User: The target is a Roadblock/LC7 domain-containing protein from Actinomycetota.

Target sequence: MDRAEQALTELTEISSQVAAAVLFDKSGKVVASTLPAERAERLASSARALLEAAQEVRAGELTQLEGVSGEGSVFVVRDGDRVIAAVTGHEPTAGLVFYDLKSCLRRAAEEPKAKRRTAAKPMSKRAKSSGSS

Starting nanobody, numbered sequentially along the chain: QVQLVESGGGSVQAGGSLRLSCAASGVTQSIYFMGWFRQAPGKQREFVAAIGPEPQPQYYADSVKGRFTITRDNAKNTMYLQMDSLKPEDTAVYYCNAEFEASPDFLKAYWGQGTQVTVSS

Predicted structure:
Amino acid sequence: MDRAEQALTELTEISSQVAAAVLFDKSGKVVASTLPAERAERLASSARALLEAAQEVRAGELTQLEGVSGEGSVFVVRDGDRVIAAVTGHEPTAGLVFYDLKSCLRRAAEEPKAKRRTAAKPMSKRAKSSGSS
Amino acid sequence: QVQLVESGGGSVQAGGSLRLSCAASGVTQSIYFMGWFRQAPGKQREFVAAIGPEPQPQYYADSVKGRFTITRDNAKNTMYLQMDSLKPEDTAVYYCNAEFEASPDFLKAYWGQGTQVTVSS
């Protein structure tokens, strides 16, 4: 199971305000999405363009963007080389949405732990069961 | 609550001029940056120009430098884009935006619905 795809699924389950989301890298390549491929590409491209344009006119690093329009809001969160964009309806709770998106980015970056939430890591003789599919 | 309304779009021959306006209503705090973006059919939305808070530094995309001039009137919460020496490649829907800085790394921006600019050769 793709960790990024799982993180996005969890995001939409726990965040009632997020209608759709896409995870992409800084080159604009979509890593995971709740949308069909064509729409995912358009959202990622638009979000990247907005973040880059806003960053061009600022001295400090911009990591969080909310764009409000007549159709609702688009949220963009950047963490290093990874970016998540999400769409919501009107008047979202911005702090909560940003928190959920940052949590999603963290979960997408974590190593998969199949069915173990192991407390001990290193010396365990890890079964190779997680290496397939 | 914040609403942005663009005006001044239209059709013009290449070499002509247009002046766009963007009026913000429902504003309860000072607007940080205001700017213009544009989107031609089948292309991504691209940055055109922006103007910051005092002393109102102005920023322009390379493609419009020397031809476009952005100004703002803070008393009216209105921004203007004077577009001179227009070219067919300037044809697009032009969107204004107003940006509020909620914290140094968090930007909240409001967008208008856009105004069409068409430049015929």
């Amino acid at each position: 199971m793709d960790r990024a795809e799982q993180a996005l699924t969890e995001l939409t389950e726990i965040s009632s305000q997020v209608a759709a989301a896409v995870l992409f890298d800084k080159s604009g390549k979509v890593v995971a999405s709740t949308l069909p491929a064509e729409r995912a590409e358009r959202l990622a491209s638009s979000a990247r363009a907005l973040l880059e344009a806003a960053q061009e006119v600022r001295a400090g690093e911009l990591t969080q963007l909310e764009g409000v329009s007549g159709e609702g809001s688009v949220f963009v969160v950047r963490d290093g080389d990874r970016v998540i964009a999400a769409v919501t309806g009107h008047e979202p709770t911005a702090g909560l949405v940003f928190y959920d998106l940052k949590s999603c980015l963290r979960r997408a970056a974590e190593e998969p732990k199949a069915k173990r939430r192991t407390a001990a890591k290193p010396m365990s003789k890890r079964a190779k069961s997680s290496g397939s599919s | 609550q914040v609403q942005l309304v663009e005006s001044g779009g239209g059709s013009v021959q290449a070499g002509g001029s247009l002046r766009l306006s963007c009026a913000a209503s429902g504003v309860t705090q000072s607007i940080y940056f205001m700017g213009w973006f544009r989107q031609a059919p089948g292309k991504q939305r691209e940055f055109v120009a922006a103007i910051g808070p005092e002393p109102q530094p102005q920023y322009y995309a390379d493609s419009v430098k020397g031809r476009f001039t952005i100004t703002r009137d803070n008393a009216k919460n209105t921004m203007y884009l004077q577009m001179d020496s227009l070219k067919p490649e300037d044809t697009a829907v032009y969107y204004c935006n107003a940006e509020f800085e909620a914290s140094p790394d968090f930007l909240k921006a409001y967008w208008g619905q856009g105004t069409q600019v068409t430049v015929s050769s």

Model: All structures and binding outcomes discussed here are computed predictions, not measurements.

User: What does L107W/K108I do in the binder's CDR3?

Model: L107W/K108I scores below the starting design. Originally, L107 lies against target R58, L62 and L65 and forms backbone hydrogen bonds with Q64 and E66. Binder K108 touches target V68 and makes a salt bridge with E66. The mutant cannot be placed reliably, so added bulk and lost charge are only possible causes. The start remains the working design.

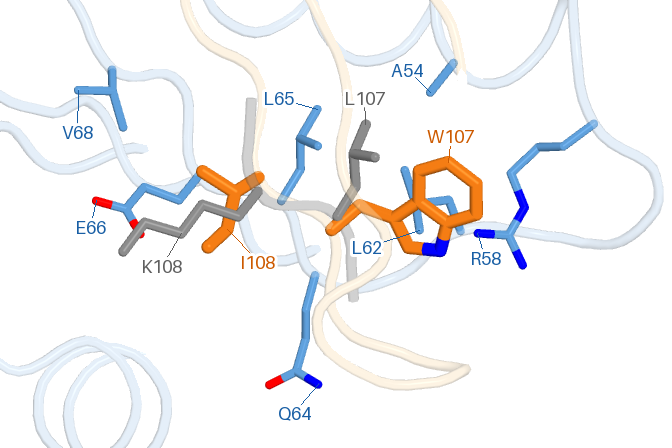
L107W/K108I near target R58, L62, E66 and V68, with old side chains gray, new ones orange and target residues blue. Dashes in these pictures mark polar contacts in a single prediction; the description keeps to bonds found in a majority of the models.

User: What about E99M, also in CDR3?

Model: With E99M, the modelled interface improves greatly. The glutamate has no steady partner, whereas methionine reaches A53 and A54 on a target helix. These small nonpolar residues probably suit a hydrophobic neighbour better than a charged one. In the binder's framework, F37 gains target A49 and Q44 hydrogen-bonds to target R48. E99M joins the working design.

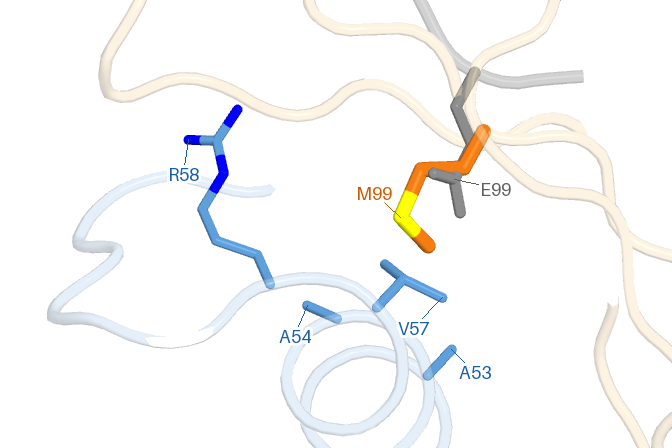
E99M beside target A53, A54, V57 and R58.

User: How does K108Y fare?

Model: K108Y ranks far worse than the working design and is dropped. Tyrosine cannot reproduce lysine's salt bridge with target E66, and its ring may fit poorly beside V68. With no dependable model of this complex, both explanations are inferences.

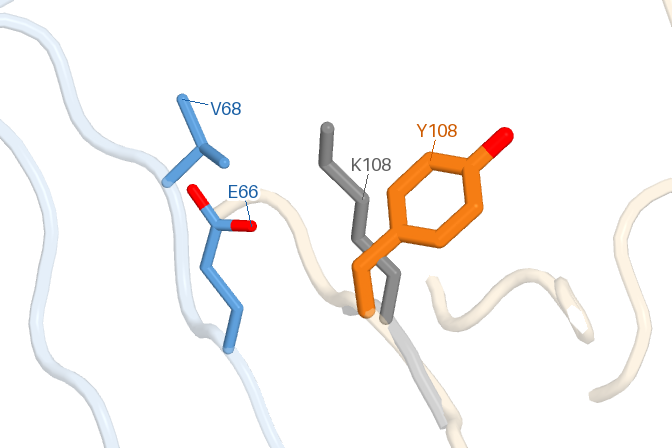
K108Y with target E66 and V68.

User: And N97H/Y110H?

Model: N97H/Y110H scores below the working design, so neither substitution stays. Before and after, CDR3 position 97 only grazes target A53, and position 110 rests on target V68. The contacts do not explain the decline.

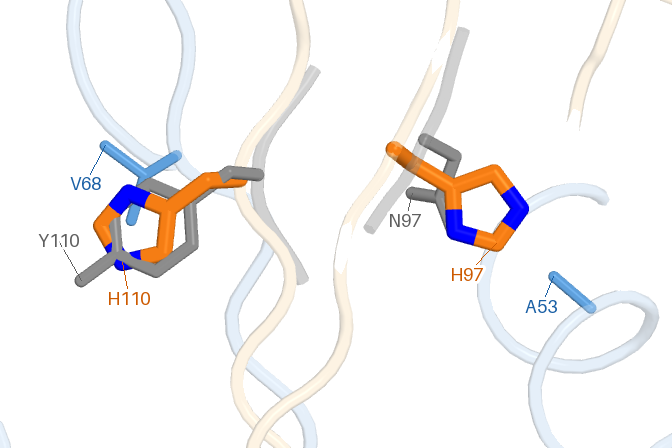
N97H/Y110H near target A53 and V68.

User: What happens with A109K/Y110R?

Model: A109K/Y110R ranks much worse and is discarded. In the working design, A109 makes backbone hydrogen bonds with target strand residues E66 and V68, while Y110 leans on that valine. The mutant's placement is uncertain, but long, positive side chains may be hard to accommodate by this partly nonpolar surface.

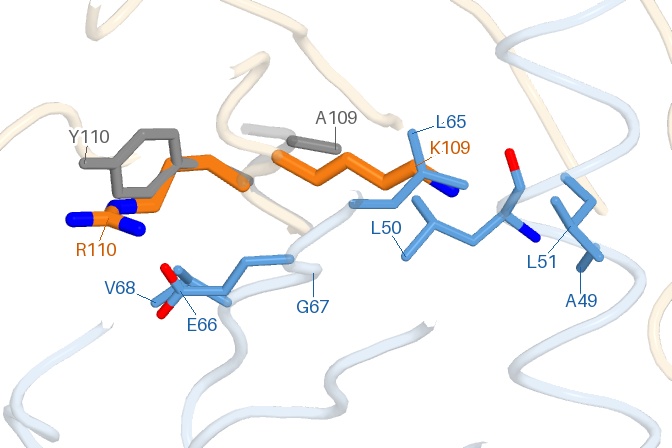
A109K/Y110R laid onto the earlier design's pose, near target L50, E66 and V68.

User: Does F106Y change anything?

Model: F106Y ranks about level with the working design. Phenylalanine at this CDR3 position touches target Q64, E66, A94 and F98. Tyrosine keeps those neighbours and hydrogen-bonds to E66, perhaps gaining only enough to repay the cost of removing water from the polar groups. F106 stays.

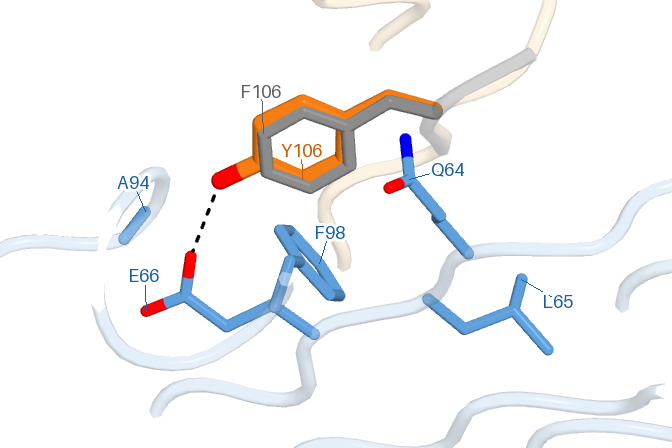
F106Y among target Q64, E66, A94 and F98.

User: What about N97W?

Model: N97W leaves the ranking essentially unchanged and is not adopted. Tryptophan settles against target A53, which asparagine only brushes, but the fuller contact brings no predicted advantage.

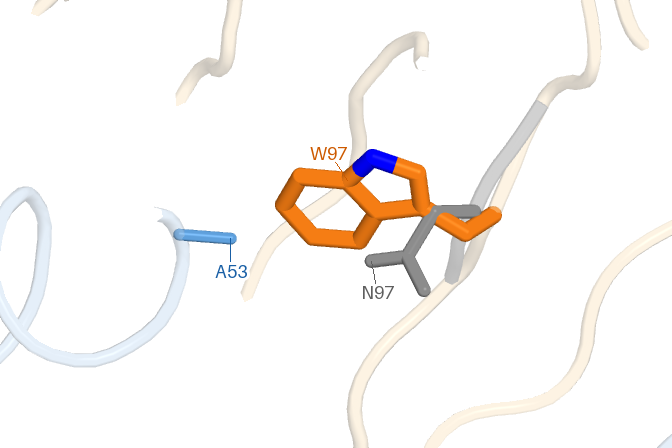
N97W beside target A53.

User: How does F106Y/A109V do?

Model: F106Y/A109V scores far above the working design. Binder Y106 again hydrogen-bonds to target E66. V109 keeps alanine's backbone bonds to target E66 and V68 while adding side-chain contact with L50. Since F106Y alone is neutral, valine's hydrophobic reach probably supplies the gain, though it may depend on the tyrosine. Nearby, binder M99 trades target A54 for V57. Both substitutions carry forward.

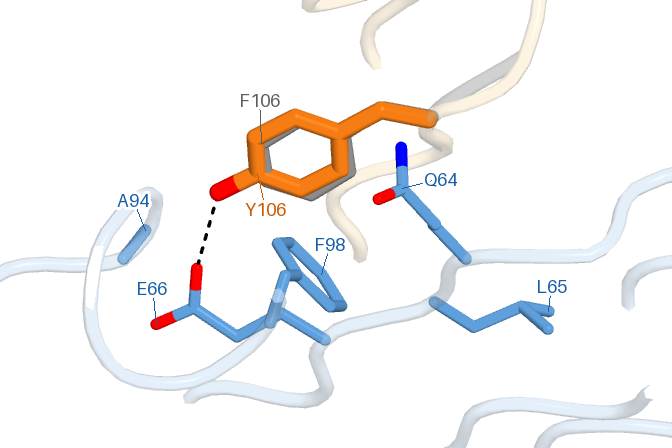
The F106Y substitution of F106Y/A109V, with target Q64, E66, A94 and F98.

User: And K108F/V109K?

Model: K108F/V109K ranks far worse, leaving the working design as it is. It replaces the lysine lying along target E66 and V68 and the valine touching target L50. No trustworthy pose emerges. A charge near L50 could be costly, but so could a ring at binder position 108, as K108Y suggests.

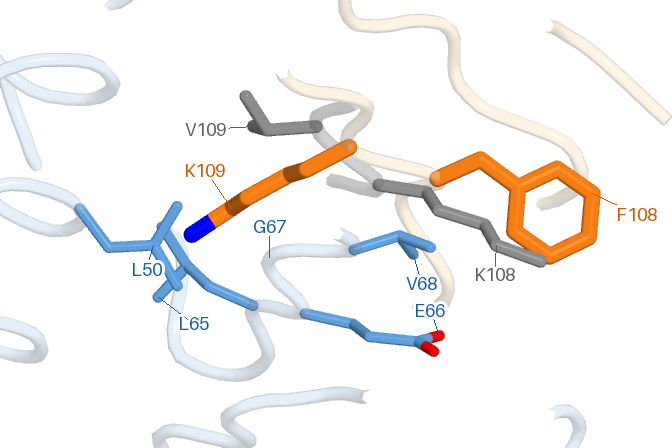
K108F/V109K laid onto the earlier design's pose, near target L50, E66 and V68.

User: What does L107A do?

Model: The modelled interface deteriorates sharply with L107A. Leucine now touches target A54 and L62; alanine retains L62 and the backbone bonds to Q64 and E66 but loses A54. Binder F37 and F47 also lose target E52, although some contacts form elsewhere. Backbone pairing seems insufficient without a side chain that fills this space, so L107 stays.

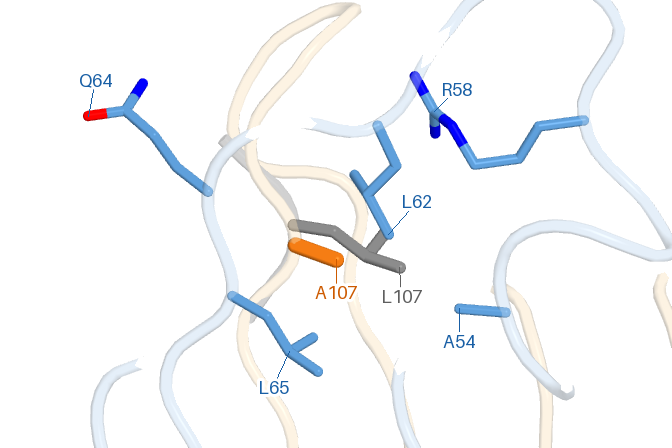
L107A near target A54, L62, Q64 and L65.

User: And L107M?

Model: L107M also scores far below the working design and is set aside. Methionine preserves the backbone bonds and contact with target L62, but meets L65 instead of A54. Framework contacts with target E52 disappear again. Leucine's branched shape probably matters as well as its hydrophobicity.

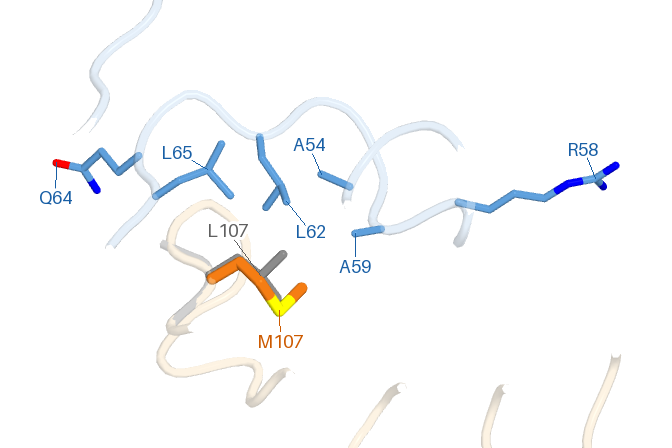
L107M near target A54, R58, L62 and L65.

User: What comes of Y32M/Y106Q?

Model: Y32M/Y106Q ranks much worse and is not kept. In CDR1, M32 retains tyrosine's contact with target R58 and adds V57. Binder Q106 touches target Q64 and F98 but lacks the ring's contact with A94 and the hydrogen bond to E66. Framework contacts with target E52 and E56 also vanish. Losing the ring at 106 may hurt, but the two substitutions' effects cannot be separated.

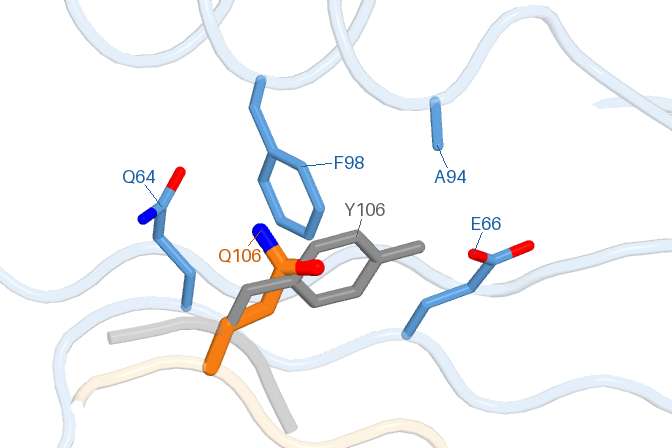
The Y106Q substitution of Y32M/Y106Q, with target Q64, E66, A94 and F98.

User: How about E101M in CDR3?

Model: E101M improves the modelled interface. It exchanges a salt bridge with target R58 for nonpolar contact with L62 in a target loop. Binder Y59 picks up target R58, L107 regains target L65, and F47 adds a backbone-mediated hydrogen bond with target E52. Covering the leucine may be worth more than a charge pair competing with water. E101M enters the working design.

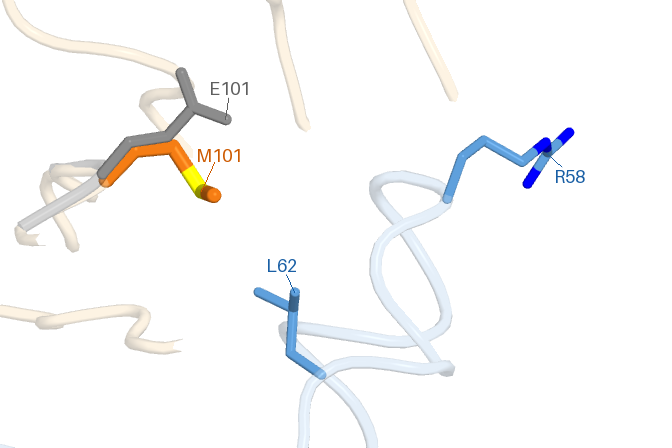
E101M with target R58 and L62.

User: What does F33W do in CDR1?

Model: F33W scores below the working design, which keeps F33. Either ring touches target V57, but with tryptophan, binder F47 loses its hydrogen bond to target E52 and L107 loses target L65. The larger ring may nudge the surrounding interface out of place.

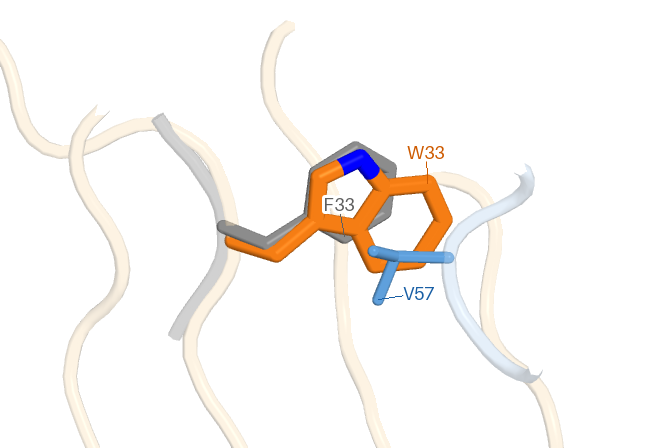
F33W beside target V57.

User: And Y106F/V109T?

Model: Y106F/V109T ranks worse and is not carried forward. F106 keeps the ring contacts but cannot hydrogen-bond to target E66, which binder K108 now engages in a salt bridge. T109 retains the backbone bonds and contact with target L50, but brings a polar hydroxyl to that hydrophobic site. Either substitution could be responsible.

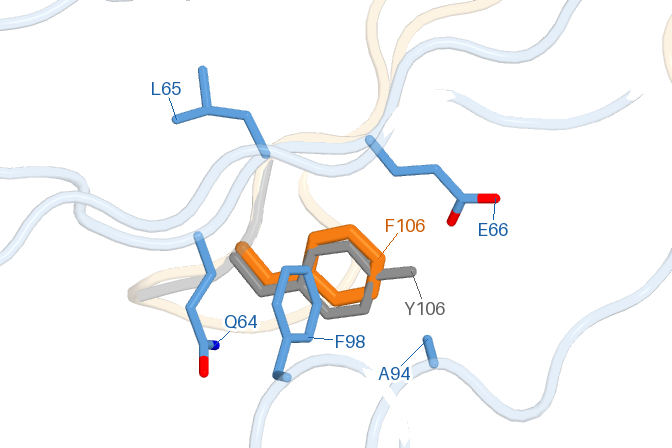
The Y106F substitution of Y106F/V109T, with target Q64, E66, A94 and F98.

User: What happens with Y106E?

Model: With Y106E, the modelled interface deteriorates. Glutamate still touches target Q64 and F98, but loses A94 and puts a negative charge near E66, where tyrosine offers a hydrogen bond. Repulsion and the missing ring are both plausible causes. Y106 stays.

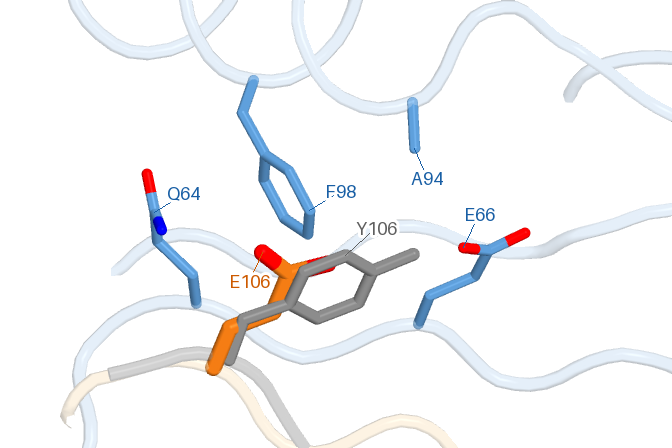
Y106E among target Q64, E66, A94 and F98.

User: Which design ranks best overall?

Model: E99M/E101M/F106Y/A109V does, scoring far above the start with a confidently predicted interface.

Its sequence is: QVQLVESGGGSVQAGGSLRLSCAASGVTQSIYFMGWFRQAPGKQREFVAAIGPEPQPQYYADSVKGRFTITRDNAKNTMYLQMDSLKPEDTAVYYCNAMFMASPDYLKVYWGQGTQVTVSS

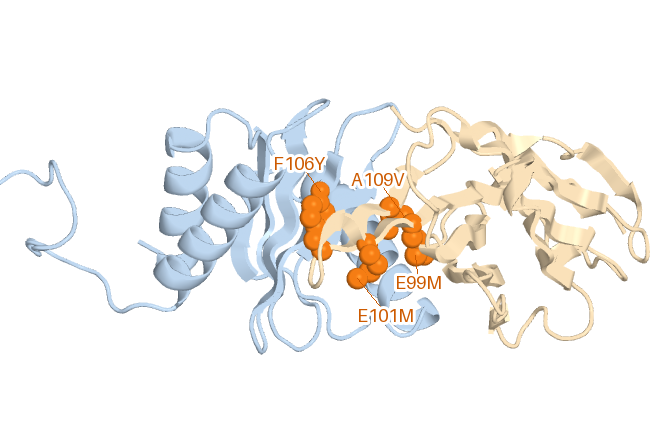
The final complex, with the target pale blue, the binder pale orange and the E99M/E101M/F106Y/A109V side chains as orange spheres.

User: What does this target want from a binder?

Model: The predictions favor backbone pairing along a target strand, supported by well-fitted hydrophobic side chains. Binder D105, L107, V109 and W111 pair with target Q64, E66 and V68, while the binder's aromatic F33, F37, F47 and Y59 cover the target's helical face from A49 to V57.

In CDR3, they favor methionine at 99 against target A53 and V57, and at 101 against target L62. Leucine suits 107, and valine at 109 reaches target L50. Alongside that valine, tyrosine at 106 covers target A94 and F98 and hydrogen-bonds to E66. Lysine is best retained at 108, even though its salt bridge does not persist.

The predictions disfavor shrinking or reshaping binder L107, enlarging F33, placing a ring at 108, or putting an acid at 106. Mutants carrying lysine at 109 or replacing Y110 also rank worse, although that evidence comes only from paired substitutions.